Side-chain requirements of a minibinder against Kelch-like protein 5

The target was an arthropod Kelch-like protein 5, possibly a single domain of it. Its site for the 93-residue minibinder consisted mainly of beta strands and their adjoining loops. All structures were computed, and every effect reflects a prediction about the interface rather than a measurement.

Target sequence: MSKRRDGVGVGVVNGCLYALGGNDSSASNPNFSRFDCVERYDPKTDTWTMVAPMSVPRSEVGVCVLGDRLMAVGGYDGQQCLTLVEAYDPHLNEWEPVAPLKTGRAGLCVAVVKNLTQ

Starting binder sequence: SERRMLRVAKRILKRVEADPDPELEEARKILRRNVKAAEKYIDELEKSGGPSSKTYNQLMFALAEFLQSLASIPAELITLEDAAVILSYFGLN

In silico complex, binder last:
Amino acid sequence: MSKRRDGVGVGVVNGCLYALGGNDSSASNPNFSRFDCVERYDPKTDTWTMVAPMSVPRSEVGVCVLGDRLMAVGGYDGQQCLTLVEAYDPHLNEWEPVAPLKTGRAGLCVAVVKNLTQ
Amino acid sequence: SERRMLRVAKRILKRVEADPDPELEEARKILRRNVKAAEKYIDELEKSGGPSSKTYNQLMFALAEFLQSLASIPAELITLEDAAVILSYFGLN
Repeated sequence: MSKRRDGVGVGVVNGCLYALGGNDSSASNPNFSRFDCVERYDPKTDTWTMVAPMSVPRSEVGVCVLGDRLMAVGGYDGQQCLTLVEAYDPHLNEWEPVAPLKTGRAGLCVAVVKNLTQ
Repeated sequence: SERRMLRVAKRILKRVEADPDPELEEARKILRRNVKAAEKYIDELEKSGGPSSKTYNQLMFALAEFLQSLASIPAELITLEDAAVILSYFGLN
């Protein structure tokens, strides 16, 4: 990653690792230490590329992979836990808001506590 | 820490390998590959005396793939203790 981050959401789509948001724990002002940025790592070339950011800075973002799309679920913005869910399309390099997912057969949500506590 | 995460990954893999269900064979292969890669990169990080950004990036890729493949195994093979370590490693409560 090009930046040091805590509480980063991670997911793998089409052989690339995506790192979503996070928090700069060394920041002098904790109210402005969260990232909206998203980076893609290609292990074949060992390169990080900045891609389209999420709509808001957040840490502890839940990540689910559904098909070829990466889902960013909730997170923490420094004041409250978020209900926002966004979907990333790697072909378009765009995020769009979506309704919250219900439980079902989905990929593991790395940053979503609720899905792992069974 | 990376070592604690690796121990959890190995425990989960051991349970998946002990399960005789033939439908888990693909999951076993993927999990085995990712645990082997993660151990290799953790060993490299500890030996080098300084961080290698490539080695760290490859470790994160292997661990992310490992975590995603957990969705294809029975949930009972992942204990609450395992889940707590995973969530703590990625900065979740």

The binder initially met the target mostly through its third helix, with further contacts from its fourth helix and a strand near its C terminus. Each set of binder edits was made on, and compared with, the best sequence so far, called the working design.

The first design changed L to R at position 67, L to T at position 87 and F to Y at position 90. L67 had grazed target V110, while L87 and F90 had rested on target V113 and V10, respectively. The design ranked far higher and became the working design. In a shifted pose, R67 brushed target V10, T87 lay against target G107, L108 and C109, and Y90 met target G7 and V8. The backbone of binder A71 also hydrogen bonded to target K114. The smaller threonine may have allowed a better seating, but no edit could be credited alone.

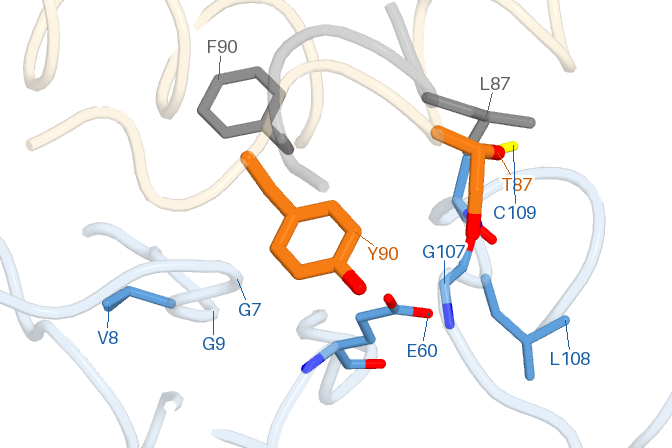
F to Y at position 90 and L to T at position 87 near target G7, V8 and G107 to C109, with old side chains gray, new ones orange and target residues blue. These views use one predicted model apiece and draw its polar contacts as dashes; the text goes by what most predictions agree on, which may be fewer bonds.

The next design combined N to L at position 57, A to W at position 64 and T to F at position 87. N57 had lain against target Y41 and W48, A64 had skimmed target V10, V12 and L17, and T87 had met target G107 to C109. The combination was predicted to be severely damaging. No reliable pose emerged, perhaps because the aromatic rings needed more room than these positions offered.

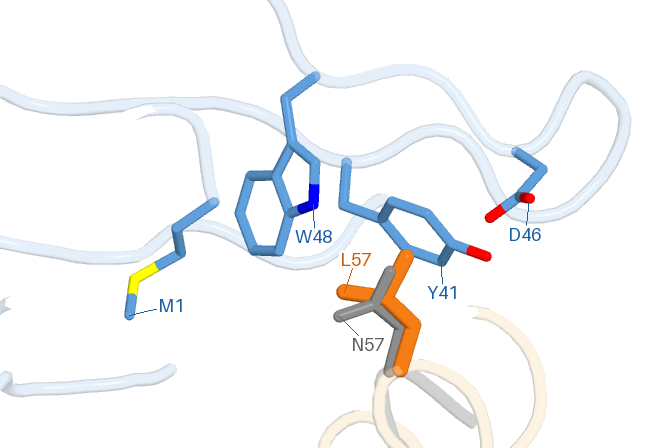
N to L at position 57, overlaid on the earlier pose, near target Y41, D46 and W48.

An edit of E to H at position 65 replaced a third-helix residue resting on target V12. It was predicted to be tolerated, with no real gain. Histidine kept that contact, suggesting that the negative charge was dispensable. As the pose moved, binder Q58 hydrogen bonded to target Y41 and the P43 backbone, while the bond to target K114 disappeared.

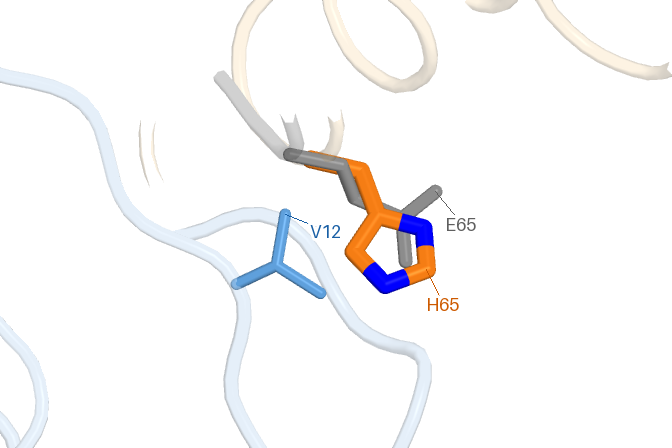
E to H at position 65 beside target V12.

Another design made three edits in the third helix: M to A at position 60, F to L at position 61 and A to E at position 71. M60 had contacted target L17, F61 had covered target V12, G15, C16, L17 and P43, and A71 had made the backbone bond to target K114. The ranking hardly changed. A60 only grazed target L17, L61 retained target V12, L17 and P43, E71 reached target V110, and binder N57 hydrogen bonded to target W48. An aliphatic residue apparently sufficed at position 61, although losses and gains may have cancelled.

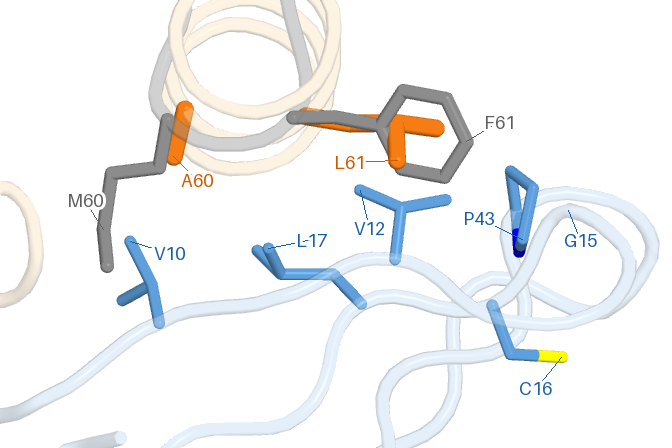
F to L at position 61 and M to A at position 60 near target V12, L17 and P43.

In the first helix, an edit of A to D at position 9 altered a residue with no lasting target contact. It was expected neither to help nor to hurt. Aspartate also stayed clear of the target, which probably explained the indifference, although the pose shifted, binder L92 met target C109 and the bond to target K114 was lost.

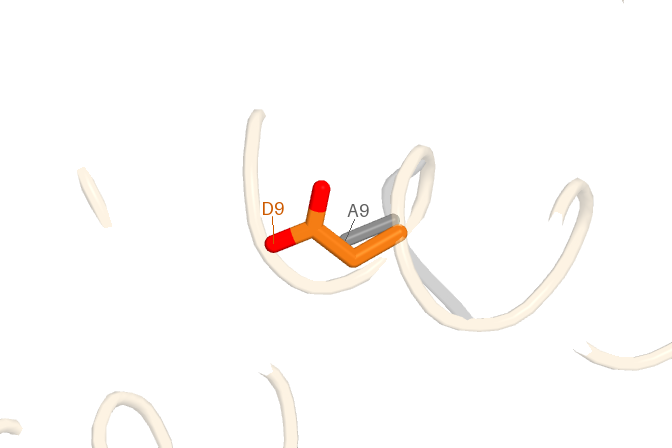
A to D at position 9, with the old binder overlaid on the new pose and no target residue close enough to draw.

K to Q at position 54 was paired with S to E at position 72. K54 had leaned on target D46, and S72 had brushed target K114. The pair ranked level with the working design. Q54 still met target D46, E72 had no persistent partner, and binder A71 lost its bond to target K114. A positive charge beside target D46 thus seemed unnecessary.

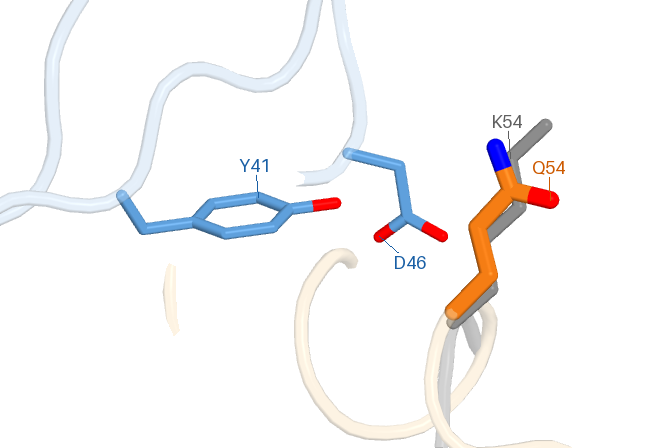
K to Q at position 54 near target Y41 and D46.

The following design introduced A to I at position 64, where alanine had skimmed target V10, V12 and L17, and T to I at position 87, where threonine had met target G107 to C109. These edits were predicted to destabilize the complex greatly. The binder could not be placed with confidence. Either isoleucine may have crowded the target backbone, and the threonine hydroxyl was also gone.

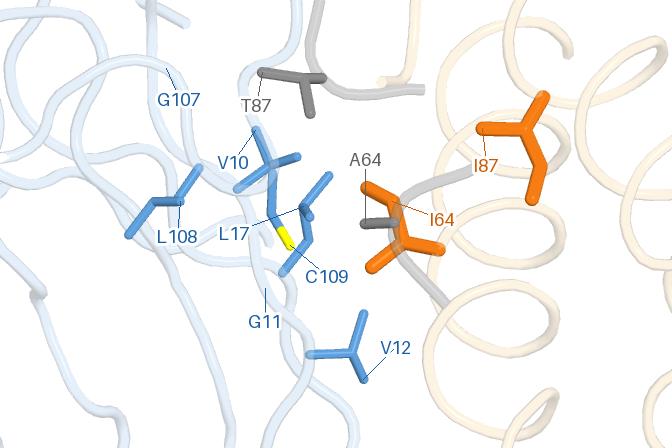
A to I at position 64 and T to I at position 87 near target V10 to V12 and G107 to C109.

The third helix then received F to Y at position 61, E to P at position 65 and S to A at position 72. F61 had covered the target patch around V12, L17 and P43, E65 had touched target V12, and S72 had grazed target K114. This design ranked far lower and yielded no dependable pose. Proline, which lacks the amide hydrogen needed within a helix, was the likeliest cause, though the other edits could not be cleared.

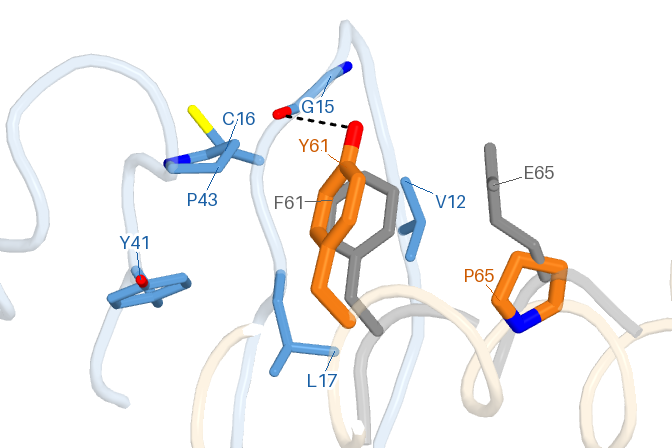
F to Y at position 61 and E to P at position 65 near target V12, L17 and P43.

A single edit, F to I at position 61, replaced the ring lying over target V12, G15, C16, L17 and P43. It was predicted to boost binding and entered the working design. Isoleucine contacted target V12, L17, Y41 and P43, and its compact, branched shape probably suited this hydrophobic patch better. The gain came even though binder Q68 stopped packing against target V12 and the bond to target K114 was lost.

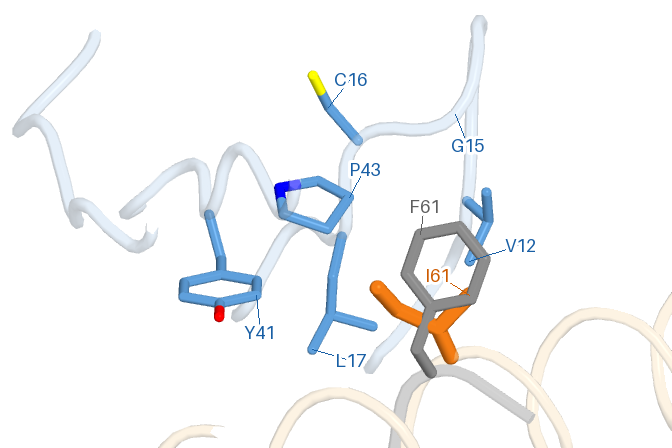
F to I at position 61 near target V12, L17, Y41 and P43.

Next came N to M at position 57 and T to Y at position 87, whose original residues had touched target Y41 and W48, and target L108 and C109, respectively. The pair was expected to hurt considerably. In an altered pose, M57 added target L17 to its partners, while Y87 kept only target C109. Tyrosine may have been too bulky, or methionine a poor substitute for the small polar amide.

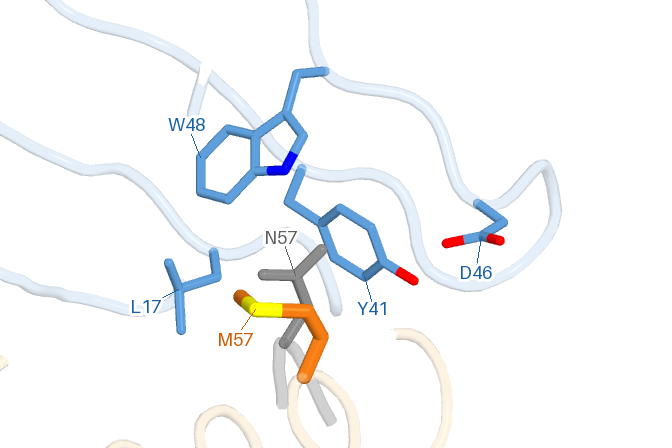
N to M at position 57 near target L17, Y41, D46 and W48.

A further design joined I to V at position 73, a loop residue that had grazed target N115, with Y to F at position 90, a strand residue then resting on target V10. It was predicted to be advantageous, and both edits were carried forward. V73 made no lasting contact. F90 stayed against target V10 and formed backbone-to-backbone hydrogen bonds with target G7 and V8, while binder Y89 gained target V8 and V61. Removing the hydroxyl may have let the strand settle into pairing with the target, although that edit was not tested alone.

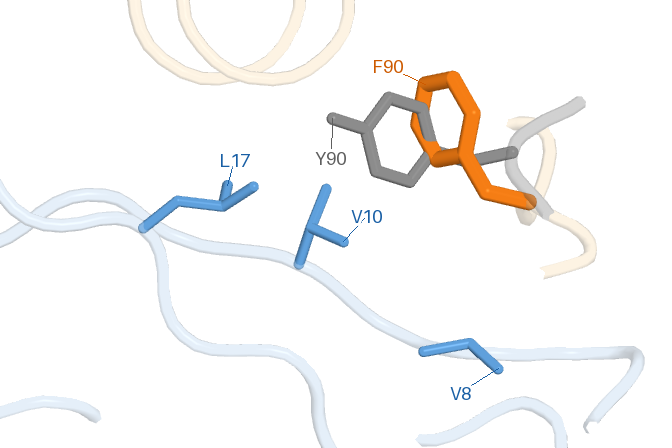
Y to F at position 90 near target V8, V10 and L17.

The next edits were K to I at position 54, V to Q at position 73 and G to Q at position 91. K54 had touched target D46, V73 had been free of the target, and G91 had brushed target R5 and D6. Together they were predicted to diminish binding sharply. I54 remained on target D46, but neither glutamine found a steady partner. The pose moved, separating binder N57 from target W48 and binder Y89 from target G7 and V8. Losing glycine's flexibility, or placing a hydrocarbon beside a carboxylate, may have contributed.

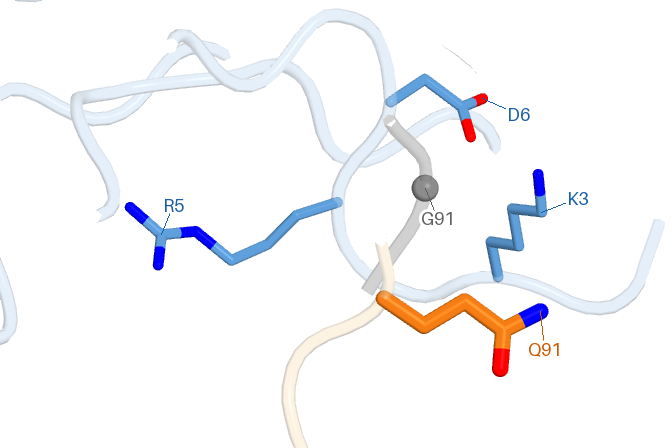
G to Q at position 91 near target K3, R5 and D6.

I to A at position 61 was combined with Q to E at position 68. I61 had occupied the patch formed by target V12, L17, Y41 and P43, while Q68 had touched target V65 and hydrogen bonded to the target V12 backbone. The edits were predicted to be highly damaging, and no credible pose was found. Alanine presumably left the patch underfilled, and glutamate could not donate a hydrogen bond as glutamine can.

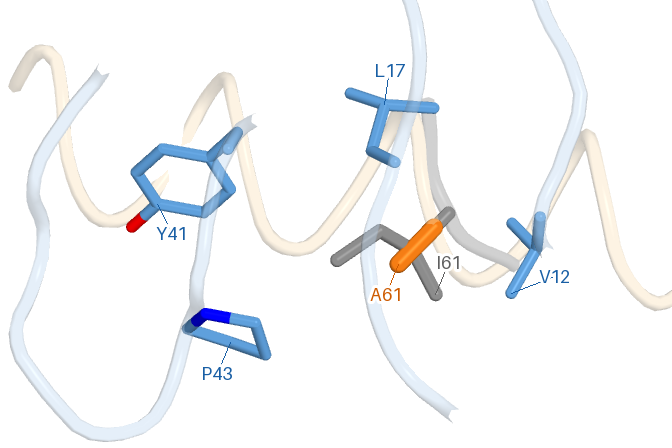
I to A at position 61, overlaid on the earlier pose, near target V12, L17, Y41 and P43.

Another pairing was I to M at position 78, a loop residue without a stable target contact, and F to Y at position 90, where phenylalanine had touched target V10 and paired with the target G7 and V8 backbone. The design ranked lower. M78 remained unengaged, and Y90 merely grazed target V8, without the backbone bonds. This again suggested that phenylalanine suited the strand better, and that the first design had gained mainly through its other edits.

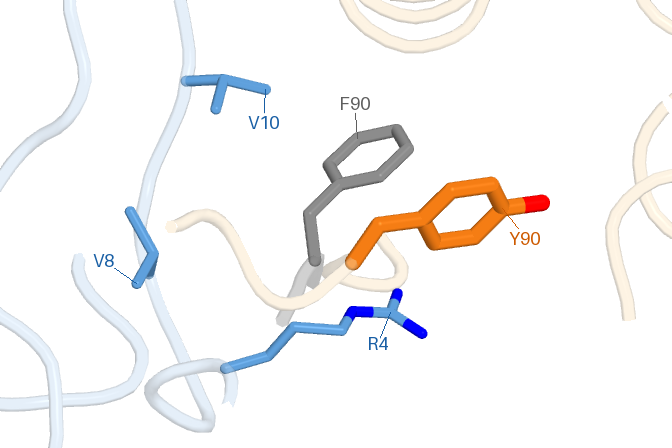
F to Y at position 90 near target R4, V8 and V10.

An edit of A to G at position 64 removed a methyl group that now sat against target G11. This was predicted to destabilize the complex substantially. Glycine only skimmed target V12, and binder F90 lost both its backbone bond to target V8 and its contact with target V10. New contacts by binder Q68, T87 and Y89 did not compensate. The methyl group probably acted as a close-fitting spacer, and glycine may also have loosened the helix.

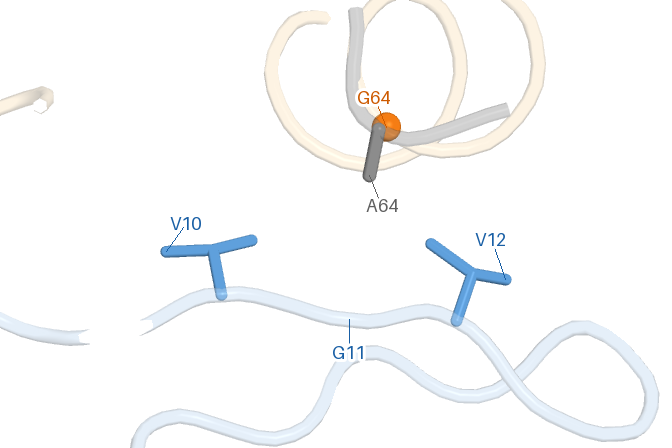
A to G at position 64 beside target V10, G11 and V12.

Two loop residues lacking persistent target contacts were then changed, A to H at position 75 and I to W at position 78. The edits were expected to hurt. Both new rings reached target V112, and W78 also met target A111, but the pose shifted and binder Y89 lost target G7 and E60, including a hydrogen bond to the E60 backbone. The peripheral contacts seemed to come at the expense of more valuable ones.

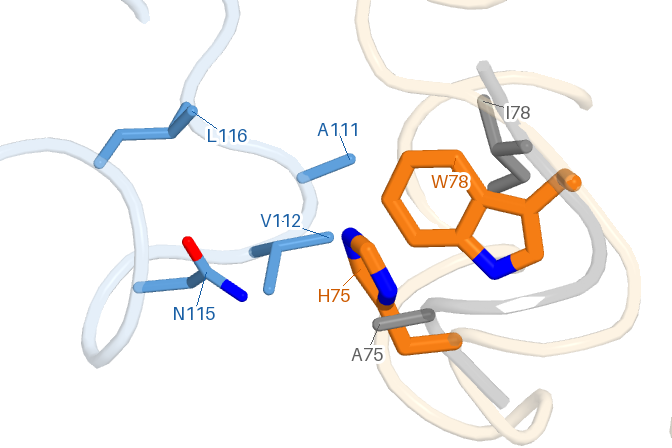
I to W at position 78 and A to H at position 75 near target A111 and V112.

N to V at position 57 was made alongside G to Q at position 91. N57 had rested on target Y41 and W48, and G91 had lightly touched target R5 and D6. Predicted binding diminished. V57 kept both aromatic partners and Q91 brushed target R4 to D6, but binder I61 lost target V12 and binder Y89 lost its bond to the target E60 backbone. The local contacts offered little explanation, so the cost may have lain in those indirect changes.

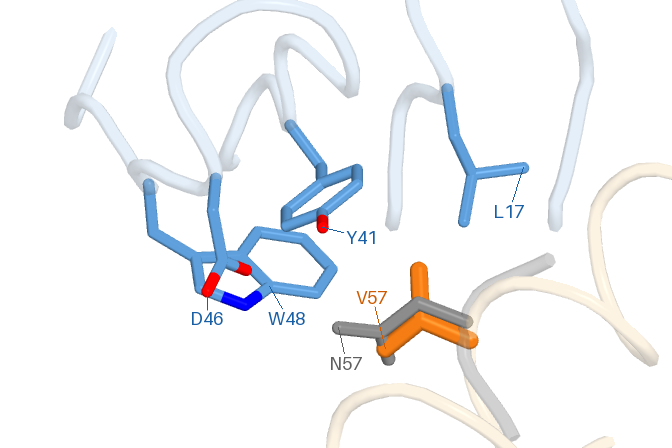
N to V at position 57 near target Y41, D46 and W48.

A further pair was Q to A at position 68 and A to S at position 71. Q68 had bonded to the target V12 backbone and touched target V65, whereas A71 had no steady partner. The design ranked much lower. A68 made no lasting contact, S71 met target K114, and binder I61 slipped off target V12. Loss of the glutamine's hydrogen bond was the most plausible cause, though it was not isolated.

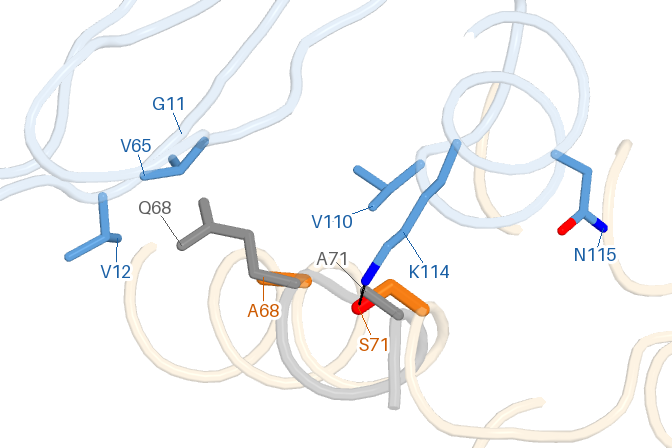
Q to A at position 68 and A to S at position 71 near target V12, V65 and K114.

An edit of N to R at position 57 lengthened the side chain lying against target Y41 and W48. It was predicted to be strongly damaging. Arginine kept both contacts and added a hydrogen bond to target Y41 and a salt bridge with target D46. However, binder K54 lost target D46 and binder I61 lost target V12, suggesting that the long side chain won its interactions by unseating its neighbours.

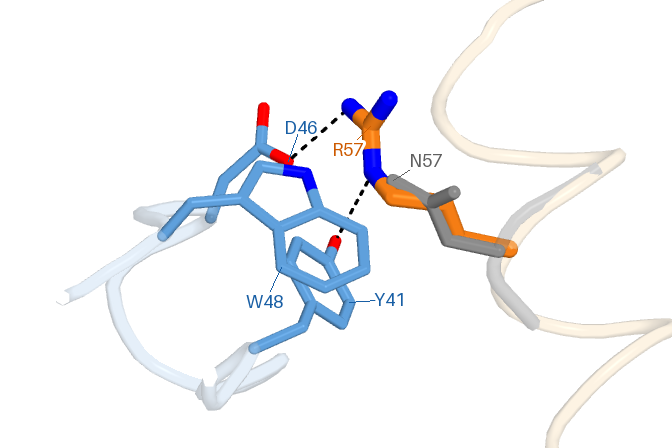
N to R at position 57 near target Y41, D46 and W48.

The best design overall was the one that introduced V73 and restored F90. It also carried I61, R67 and T87, ranked far higher than the starting binder and had a confidently predicted interface.

Final binder sequence: SERRMLRVAKRILKRVEADPDPELEEARKILRRNVKAAEKYIDELEKSGGPSSKTYNQLMIALAEFRQSLASVPAELITLEDAAVITSYFGLN

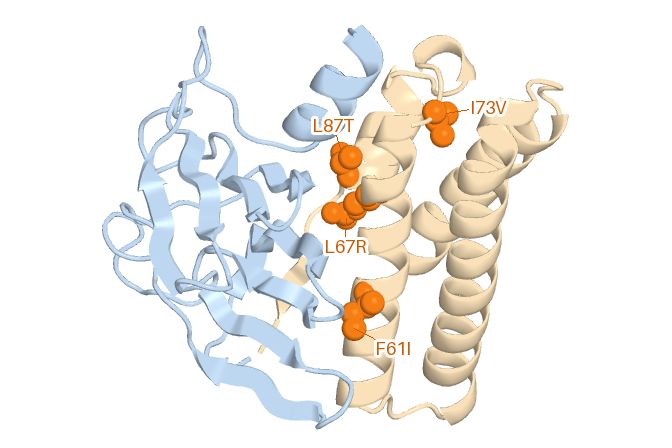
The final complex, with the target pale blue, the binder pale orange and side chains that differ from the start as orange spheres.

For this target, the predictions favored a closely fitted helix together with a strand paired to the target backbone. On the helix, they favored a medium-sized hydrophobic residue at position 61, best of all isoleucine, against target V12, L17, Y41 and P43, and alanine at position 64 against target G11. They also favored small, polar asparagine at position 57 beside target Y41 and W48, and a hydrogen-bonding glutamine at position 68 for the target V12 backbone. At the binder's C terminus, Y89 lay against target G7 to G9, E60 and V61, while F90 and L92 bonded to the backbone of target R5, G7 and V8. Phenylalanine appeared preferable at position 90, glycine at 91 and threonine at 87, although these preferences came from combined edits. Binder positions 54 and 65 accepted some polar alternatives.

The predictions argued against glycine at position 64 and arginine at position 57 and, less directly, against bulk at positions 64 and 87, hydrophobic residues at 57, alanine at 61, replacement of Q68 and proline within the helix. New contacts were not favored when they displaced the packing on target V12 or the contacts around the paired strand.